# Chemistry of a nanobody interface on a thymidylate synthase domain

The target is thymidylate synthase from Erythrobacteraceae, and the chain below may be only one domain of it. The site poses a mixed chemical problem. Tyrosines and leucines make it greasy, but acids, an arginine and asparagines sit among them. A binder has to cover the grease without leaving those polar and charged groups poorly matched.

Target sequence: MDSETVIARNEDIVAREVGGETVLLDLQGGTYYGLNEVGGRIWAMLETDSHSIAAICDVLETEFDAARGELEADVKALTADLKENGLVSLTG

The binder is a nanobody, a single antibody domain whose CDR loops usually do most of the gripping. Numbering runs straight along each chain, not by an antibody scheme.

Starting binder: QVQLVESGGGLVQAGGSLRLSCAASGFTSPVWRMEWYRQAPGKEREGGGFADNNGHGTRYADSVKGRFTISRDNAKNTVYLQMNSLKPEDTAVYYCNVRLRLNPYLSENYWGQGTQVTVSA

This is the structural model for those sequences.
């Protein structure tokens, strides 16, 4: 997985914002997930379109006080976990 | 597999006390955040939890601060909520929530079935 990898939401994931956090329910697996503020922002970006990791990091770099290298590492790790749990699909 | 079972709810008069328990099984040794949530009749579940224990300290919503105390017995894998000076507005289904942190941004959430607390005037 690299920064050109494209991420899209899987179908059948219901999301609700609760207290600054995003709660996800996987309707097929019945599992609940929580995303913090940064994770929720990424999830929101995927509502209408897929985005590459690089494009996501471009946005996050302008919105959060974090070094680009750390953002890329964290977004890649998050993306791997989202894919592993069936929440997103990857292309590229 | 993680399982959460709440108990200790019931009917109590205003000013009374109840102690809720959340027994957990299937835990491994990750960082756990334990919260109590409640859902009043006809309302949405309160967001962000009203009492929280993240292994380093406790946090309470203003509505319960000073009246409710969360505690943890790691030997029994059990979380407690001591509720004192109960008011009719505390009437709700109380849920235990445990979070398994997968990474800094993402957690798995485990919920108990809920226990009813009813506070009569």
């Amino acid at each position: 997985m690299d920064s050109e990898t494209v991420i899209a939401r899987n179908e059948d994931i219901v999301a609700r914002e609760v207290g600054g956090e995003t709660v996800l329910l996987d309707l097929q697996g019945g599992t609940y997930y929580g995303l913090n503020e940064v994770g929720g922002r990424i999830w929101a970006m995927l509502e209408t379109d897929s985005h590459s990791i690089a494009a996501i990091c471009d946005v996050l770099e302008t919105e959060f006080d974090a070094a680009r290298g750390e953002l890329e590492a964290d977004v890649k790790a998050l993306t791997a976990d989202l894919k592993e749990n069936g929440l997103v699909s990857l292309t590229g | 597999q993680v399982q959460l079972v709440e108990s200790g709810g019931g009917l109590v008069q205003a000013g009374g006390s109840l102690r809720l328990s959340c027994a957990a099984s299937g835990f491994t040794s990750p960082v756990w955040r334990m919260e109590w949530y409640r859902q009043a009749p006809g309302k949405e579940r309160e967001g962000g939890g009203f009492a929280d224990n993240n292994g380093h300290g406790t946090r309470y919503a203003d509505s319960v601060k000073g009246r409710f105390t969360i505690s943890r017995d790691n030997a029994k894998n059990t979380v407690y909520l001591q509720m004192n000076s109960l008011k009719p507005e505390d009437t709700a289904v109380y849920y235990c929530n445990v979070r398994l942190r997968l990474n800094p941004y993402l957690s798995e959430n485990y919920w108990g079935q809920g226990t009813q607390v009813t506070v009569s005037a």

All structures and outcomes here are computed; nobody has measured any of them. Every edit is made on the binder, and each design is compared with the working design, meaning the best so far. The starting binder has no reliable modelled placement on the target, so its contacts are unknown.

## N103W and L106V

This design is predicted to impair binding, so the starting binder remains the working design. Both positions sit in CDR3, the long third loop. N103W swaps a small polar side chain for a large aromatic one, while L106V trims a greasy one. Neither version has a dependable pose, so the contacts can't explain the result. The bulk of tryptophan may be hard to accommodate.

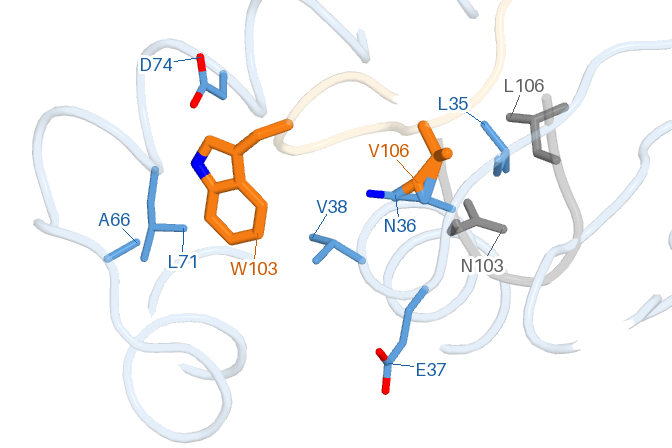
Close-up of N103W and L106V with target residues including L35, N36 and V38; the old binder is laid onto the new pose, with old side chains gray, new ones orange and the target's blue. Only one of the repeated predictions is pictured each time, with dashes for its possible hydrogen bonds; a bond that most other predictions lack is treated as absent in the text.

## G47Y and N103E

Together these edits are predicted to be harmful, and the working design is unchanged. G47 is in the framework, where tyrosine adds a big ring in place of no side chain at all. N103E puts a negative charge in CDR3. The target is rich in acids, so that charge may be unwelcome, but the poses are too uncertain to show it.

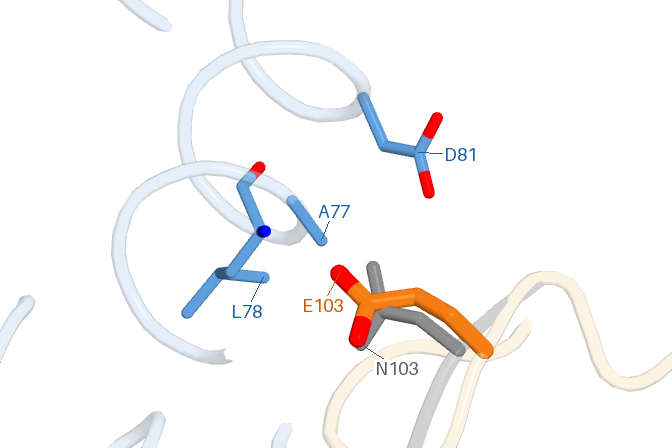
Close-up of N103E with target residues A77, L78 and D81.

## N103V and E108V

The pair is predicted to destabilize the complex and is not carried forward. Both CDR3 positions lose a polar side chain and gain a small greasy one. Valine can't form side-chain hydrogen bonds, which may cost something at a site with polar groups. No trustworthy contacts exist before or after.

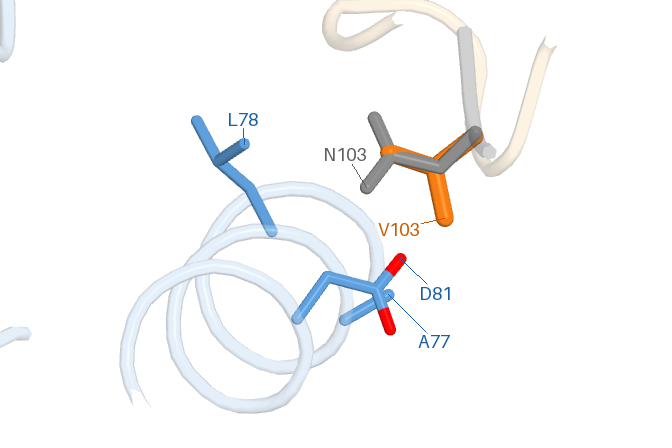
Close-up of N103V with target residues A77, L78 and D81.

## L102R and L106H

Binding is predicted to get worse, and the working design stays put. Two CDR3 leucines give way to a charged arginine and a polar histidine. If these leucines face the target's grease, the swap would trade a good match for a poor one. That is only an inference, since neither version is placed reliably.

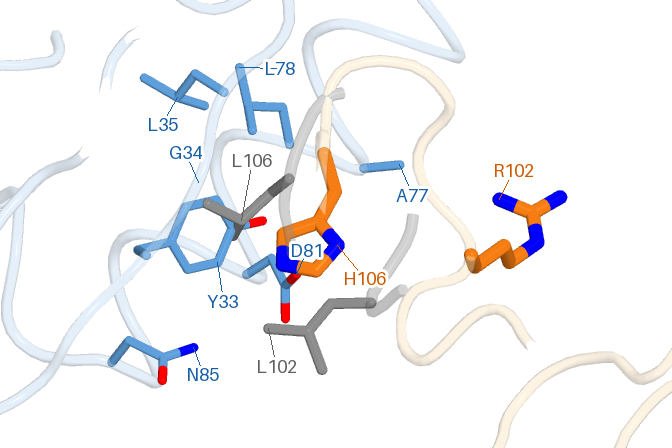
Close-up of L102R and L106H with target residues including Y33, L35, L78 and D81.

## L102W and L106Q

This design is predicted to be harmful, and both leucines are kept. L102W stays greasy but becomes much larger, whereas L106Q turns a greasy side chain into a polar one. Either change could disturb the loop's fit. The models give no firm contacts, and the two effects can't be separated.

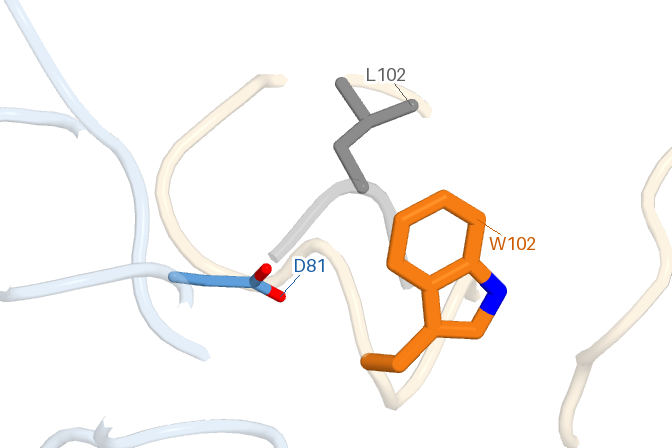
Close-up of L102W near target residue D81, with the old binder laid onto the new pose.

## L102M, Y105L and S107D

The three edits together are predicted to impair binding, so none is adopted. All are in CDR3. L102M is a mild greasy swap, Y105L removes an aromatic ring and its hydroxyl, and S107D brings in a negative charge. An added acid may again suit this acid-rich target badly, though the contacts remain unresolved.

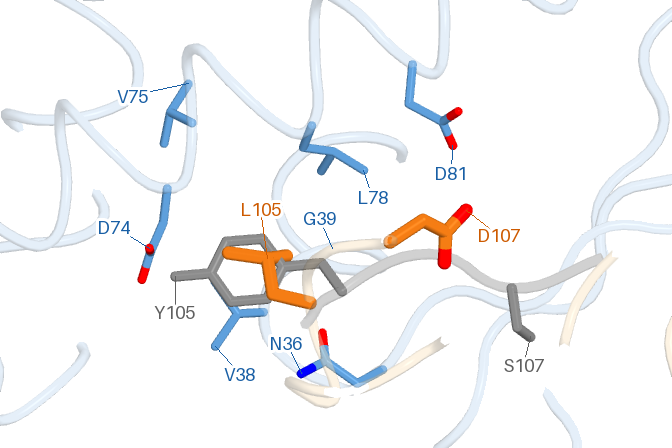
Close-up of Y105L and S107D with target residues including N36, V38, L78 and D81.

## Y105L and L106H

The complex is predicted to be destabilized, and the working design doesn't move. These neighbors in CDR3 change in opposite directions: 105 loses its polar hydroxyl, and 106 becomes polar. The pattern of greasy and polar side chains along the loop may simply be wrong for the site. No dependable pose is available to test that.

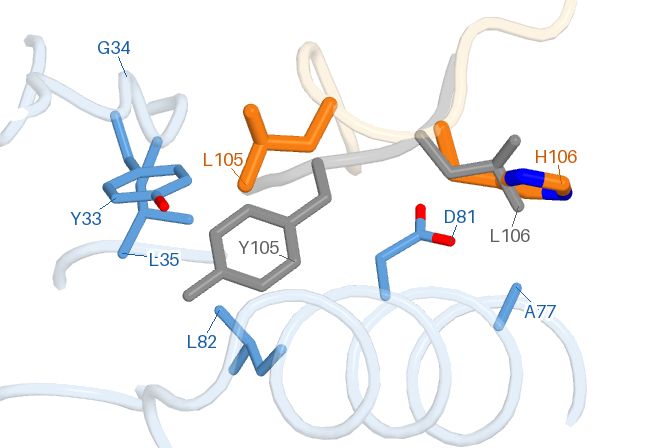
Close-up of Y105L and L106H with target residues including Y33, L35, D81 and L82, the old binder laid onto the new pose.

## Y105E and L106N

Here too the prediction is harmful, and the edits are dropped. Y105E replaces an aromatic side chain with an acid, and L106N replaces a greasy one with a small polar one. Much of the loop's hydrophobic surface goes at once, which may weaken its hold. The contacts can't confirm this.

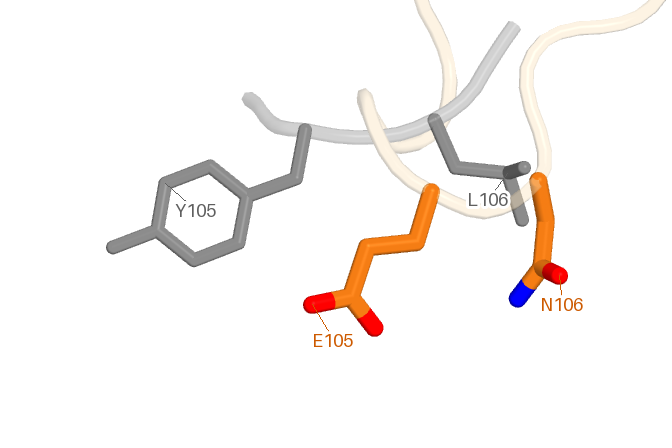
Close-up of Y105E and L106N, with the old binder laid onto the new pose and no target residue close enough to be drawn.

## Y105N, S107N and E108R

This design is predicted to improve binding, and it becomes the working design. The old contacts are unknown, but the new ones are clear. N105 packs against target N36 and L78, and hydrogen-bonds to N36 through both its side chain and its backbone. The backbone of N107 pairs with that of target G34. R108 lies against target T31 and Y33 and hydrogen-bonds to target N85.

Polar side chains at 105 and 108 seem to find polar partners, which may be why the set works. The three edits arrive together, so none can claim the gain alone.

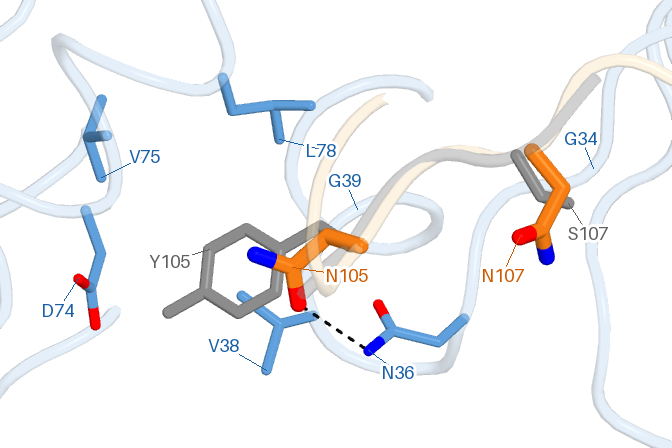
Close-up of Y105N and S107N with target residues including G34, N36, V38 and L78.

## P104L, L106T and N107D

The set is predicted to destabilize the complex strongly, and the working design is retained. In that design, P104 makes only slight contact with target N36. L106 is buried against target Y33, L35, L78, D81 and L82, and N107 pairs backbone to backbone with target G34.

With the edits, the reliable placement disappears. Threonine is smaller and more polar than leucine, so it probably covers the greasy patch poorly, but the other two edits may share the blame.

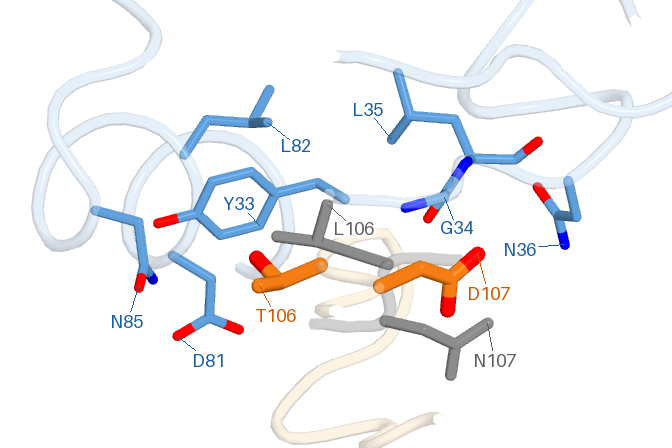
Close-up of L106T and N107D with target residues including Y33, G34, L35 and D81, the variant laid onto the earlier design's pose.

## P104V and N109M

These two CDR3 edits are predicted to improve binding by a large margin, and both are carried forward. V104 gains a backbone hydrogen bond to target N36, where P104 had only a glancing contact. N109 packed on target Y32 alone; M109 covers target V23, Y32 and Y33 and keeps the backbone pairing with Y32.

Methionine's longer, greasier side chain plausibly suits those neighbors. Elsewhere, binder E44 gains a salt bridge with target R16, while R108 loses its hydrogen bond to target N85. The shares of the two edits stay unknown.

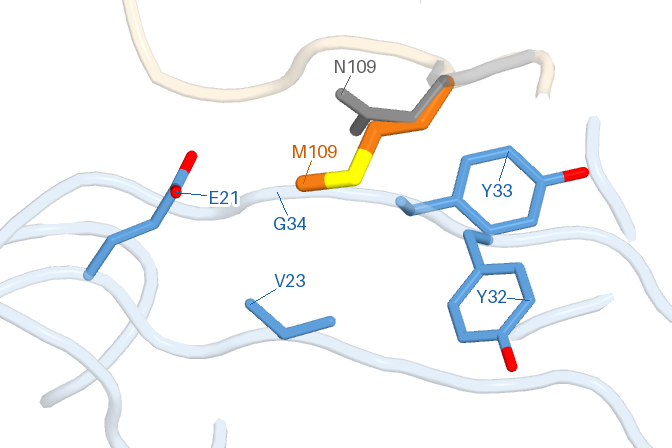
Close-up of N109M with target residues E21, V23, Y32, Y33 and G34.

## G49S and N107S

The pair is predicted to be harmless, with binding about the same, and the working design keeps both original residues. Framework position 49 has no lasting contact with the target either way. N107 hydrogen-bonds to target E21 and packs on target G34, and S107 loses both contacts.

S107 does keep the backbone pairing with G34 and a side-chain hydrogen bond to G34's backbone. Serine is shorter but still polar, which may be enough here.

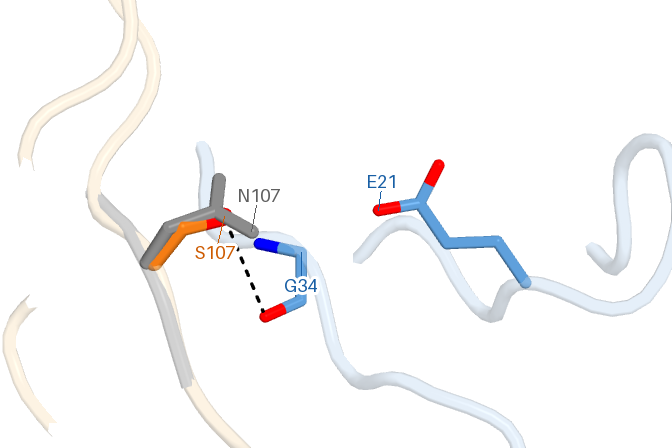
Close-up of N107S with target residues E21 and G34.

## S29I and G49A

This combination is predicted to be helpful, and it becomes the new working design. S29 is in CDR1 and G49 in the framework, and neither position holds a lasting contact with the target before or after. The one listed change is elsewhere: R108 regains its hydrogen bond to target N85. How the edits would cause that isn't visible, so the contacts leave the gain largely unexplained.

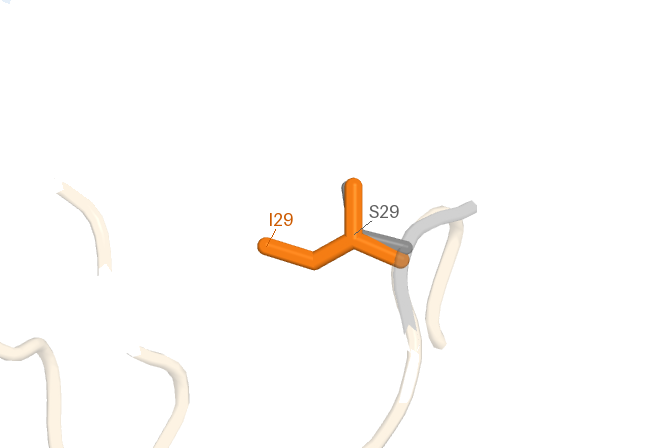
Close-up of S29I, with no target residue close enough to be drawn.

## L106V and R108I

Binding is predicted to be badly impaired, and the working design stands. V106 still packs on target Y33, L35 and L78 but no longer reaches target D81 and L82. I108 keeps its contact with target Y33, yet loses T31 and the hydrogen bond to N85. Valine is probably too short to fill leucine's place, and isoleucine has no polar group for N85. The two losses can't be weighed separately.

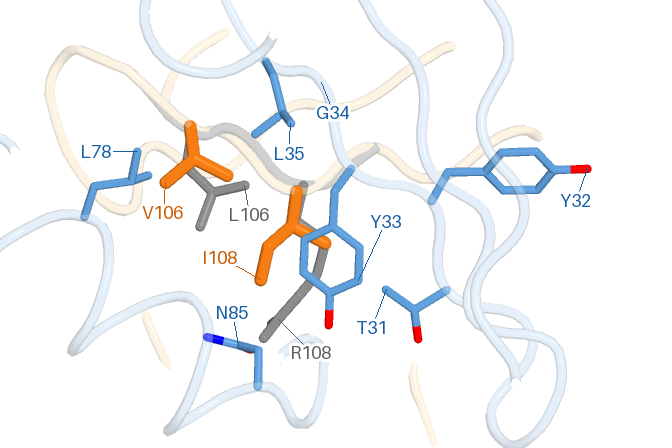
Close-up of L106V and R108I with target residues including T31, Y33, L35, L78 and N85.

## R99E and N103G

The design is predicted to be strongly destabilizing, so both edits are left out. R99, in CDR3, forms a salt bridge with target E21, and E99 instead puts two negative charges near each other. N103 packs on target L78 and D81 and hydrogen-bonds to D81, while G103 hardly reaches D81.

Binder R33 picks up a salt bridge with E21, and M109 gains packing on target G34. Meanwhile L106 loses target L78, and N107 loses its side-chain contacts with G34. Charge repulsion is a likely contributor, though not an isolated one.

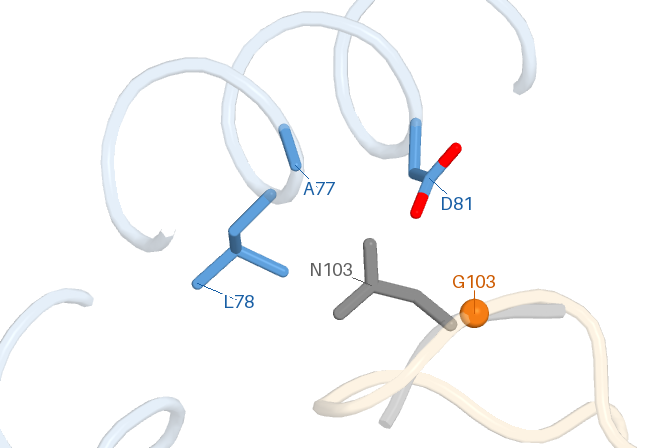
Close-up of N103G with target residues A77, L78 and D81.

## G47L and N103S

Together they are predicted to impair binding, and the working design is kept. G47 has only a marginal contact with target V18, and L47 has no lasting one. S103 keeps the hydrogen bond to target D81 but loses the packing on L78 and D81, perhaps because serine is smaller than asparagine.

Binder Y37 and W111 now pack on V18. Against that, L106 loses target L78 and R108 loses its hydrogen bond to target N85.

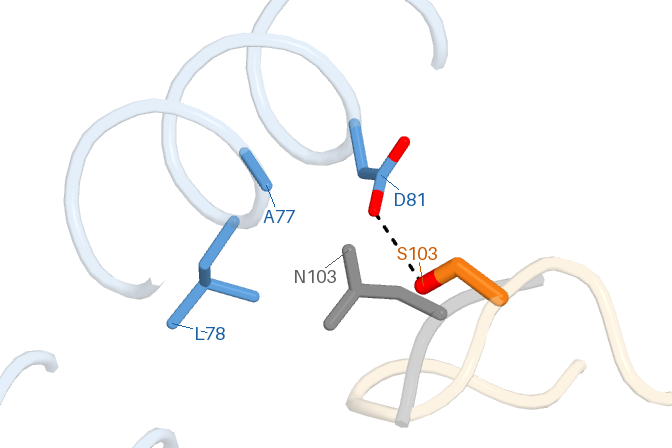
Close-up of N103S with target residues A77, L78 and D81.

## L102D and L106G

The prediction is strongly harmful, and both leucines stay. L102 packs on target Y33, and L106 covers Y33, L35, L78, D81 and L82. Aspartate is charged and glycine has no side chain, so neither is likely to replace that greasy contact. The edited loop has no reliable placement.

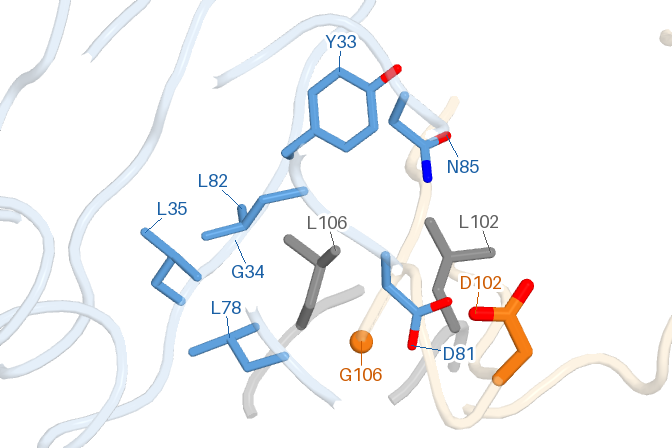
Close-up of L102D and L106G with target residues including Y33, L35, L78 and L82, the variant laid onto the earlier design's pose.

## L102M and L106N

This pair is predicted to destabilize the complex severely, and the working design is unchanged. The same two leucine contacts are at stake, and again the reliable pose is lost. Methionine is still greasy, but asparagine is polar and probably a poor match for the leucines around 106. With both edits made at once, the damage can't be assigned to either.

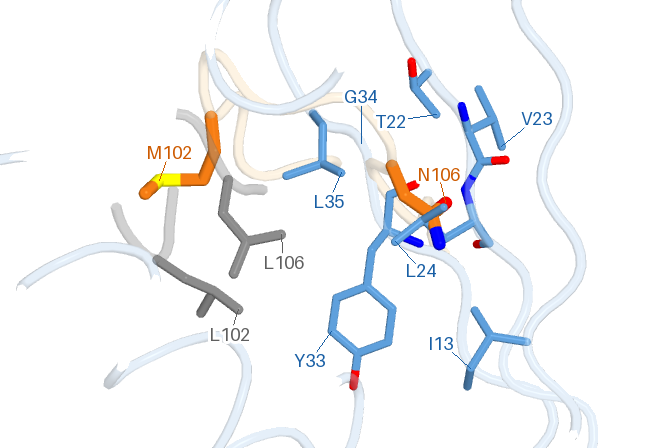
Close-up of L102M and L106N with target residues including V23, Y33, G34 and L35, the variant laid onto the earlier design's pose.

## G47I and R99K

The two edits are predicted to be harmful, and neither is carried forward. K99 keeps the positive charge and the salt bridge with target E21. At 47, a marginal contact with target V18 becomes an equally marginal one with target G19. These contacts don't account for the loss.

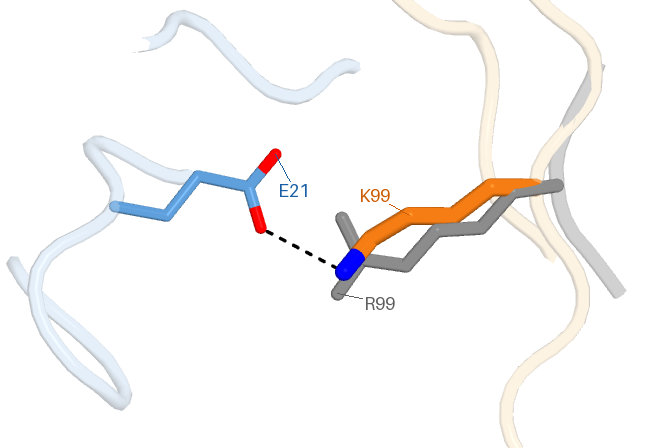
Close-up of R99K with target residue E21.

## The best design overall

The best design is the one that took on S29I and G49A, on top of P104V, N109M, Y105N, S107N and E108R. It is predicted to bind far better than the starting binder, and its modelled interface is well defined.

Final binder: QVQLVESGGGLVQAGGSLRLSCAASGFTIPVWRMEWYRQAPGKEREGGAFADNNGHGTRYADSVKGRFTISRDNAKNTVYLQMNSLKPEDTAVYYCNVRLRLNVNLNRMYWGQGTQVTVSA

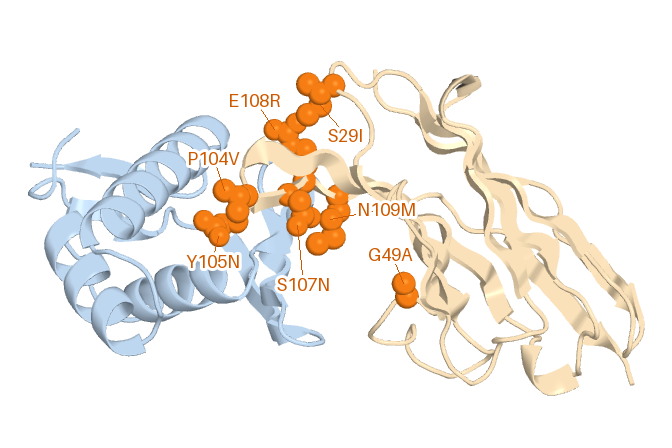
The whole final complex, with the target in pale blue, the binder in pale orange and the side chains that differ from the start as orange spheres.

## What this target wants from a binder

The predictions favor a binder that works mainly through CDR3, with greasy and polar side chains each in their place. Position 106 is the greasy anchor, and leucine is favored there. Valine, threonine, asparagine, glutamine, histidine and glycine all appear in weaker designs, though always alongside other edits. Leucine is also favored at 102, against target Y33, with the same caveat. At 109, methionine suits target V23, Y32 and Y33 and comes with a large predicted gain, shared with P104V.

Polar positions need more exact matches. Asparagine at 103 both packs and hydrogen-bonds near target D81, and none of the replacements tried there accompanies a gain. Asparagine at 105 pairs with target N36. At 107, asparagine and serine look interchangeable, while aspartate appears only in weaker designs. Arginine at 108 reaches target N85 and lies against Y33. At 99, a positive charge facing target E21 makes sense; arginine is the safer choice, although lysine keeps the salt bridge.

The loop's backbone matters too, through its hydrogen bonds to target Y32, G34 and N36. Valine at 104 is favored over proline and leucine, within the combinations tried.

The predictions advise against adding acids to CDR3, shrinking or polarizing L106, and putting a large side chain at framework position 47. Each warning rests on combined edits, so treat it as a strong hint, not a rule. The gain with S29I and G49A is a reminder that positions away from the interface can matter for reasons the contacts don't show.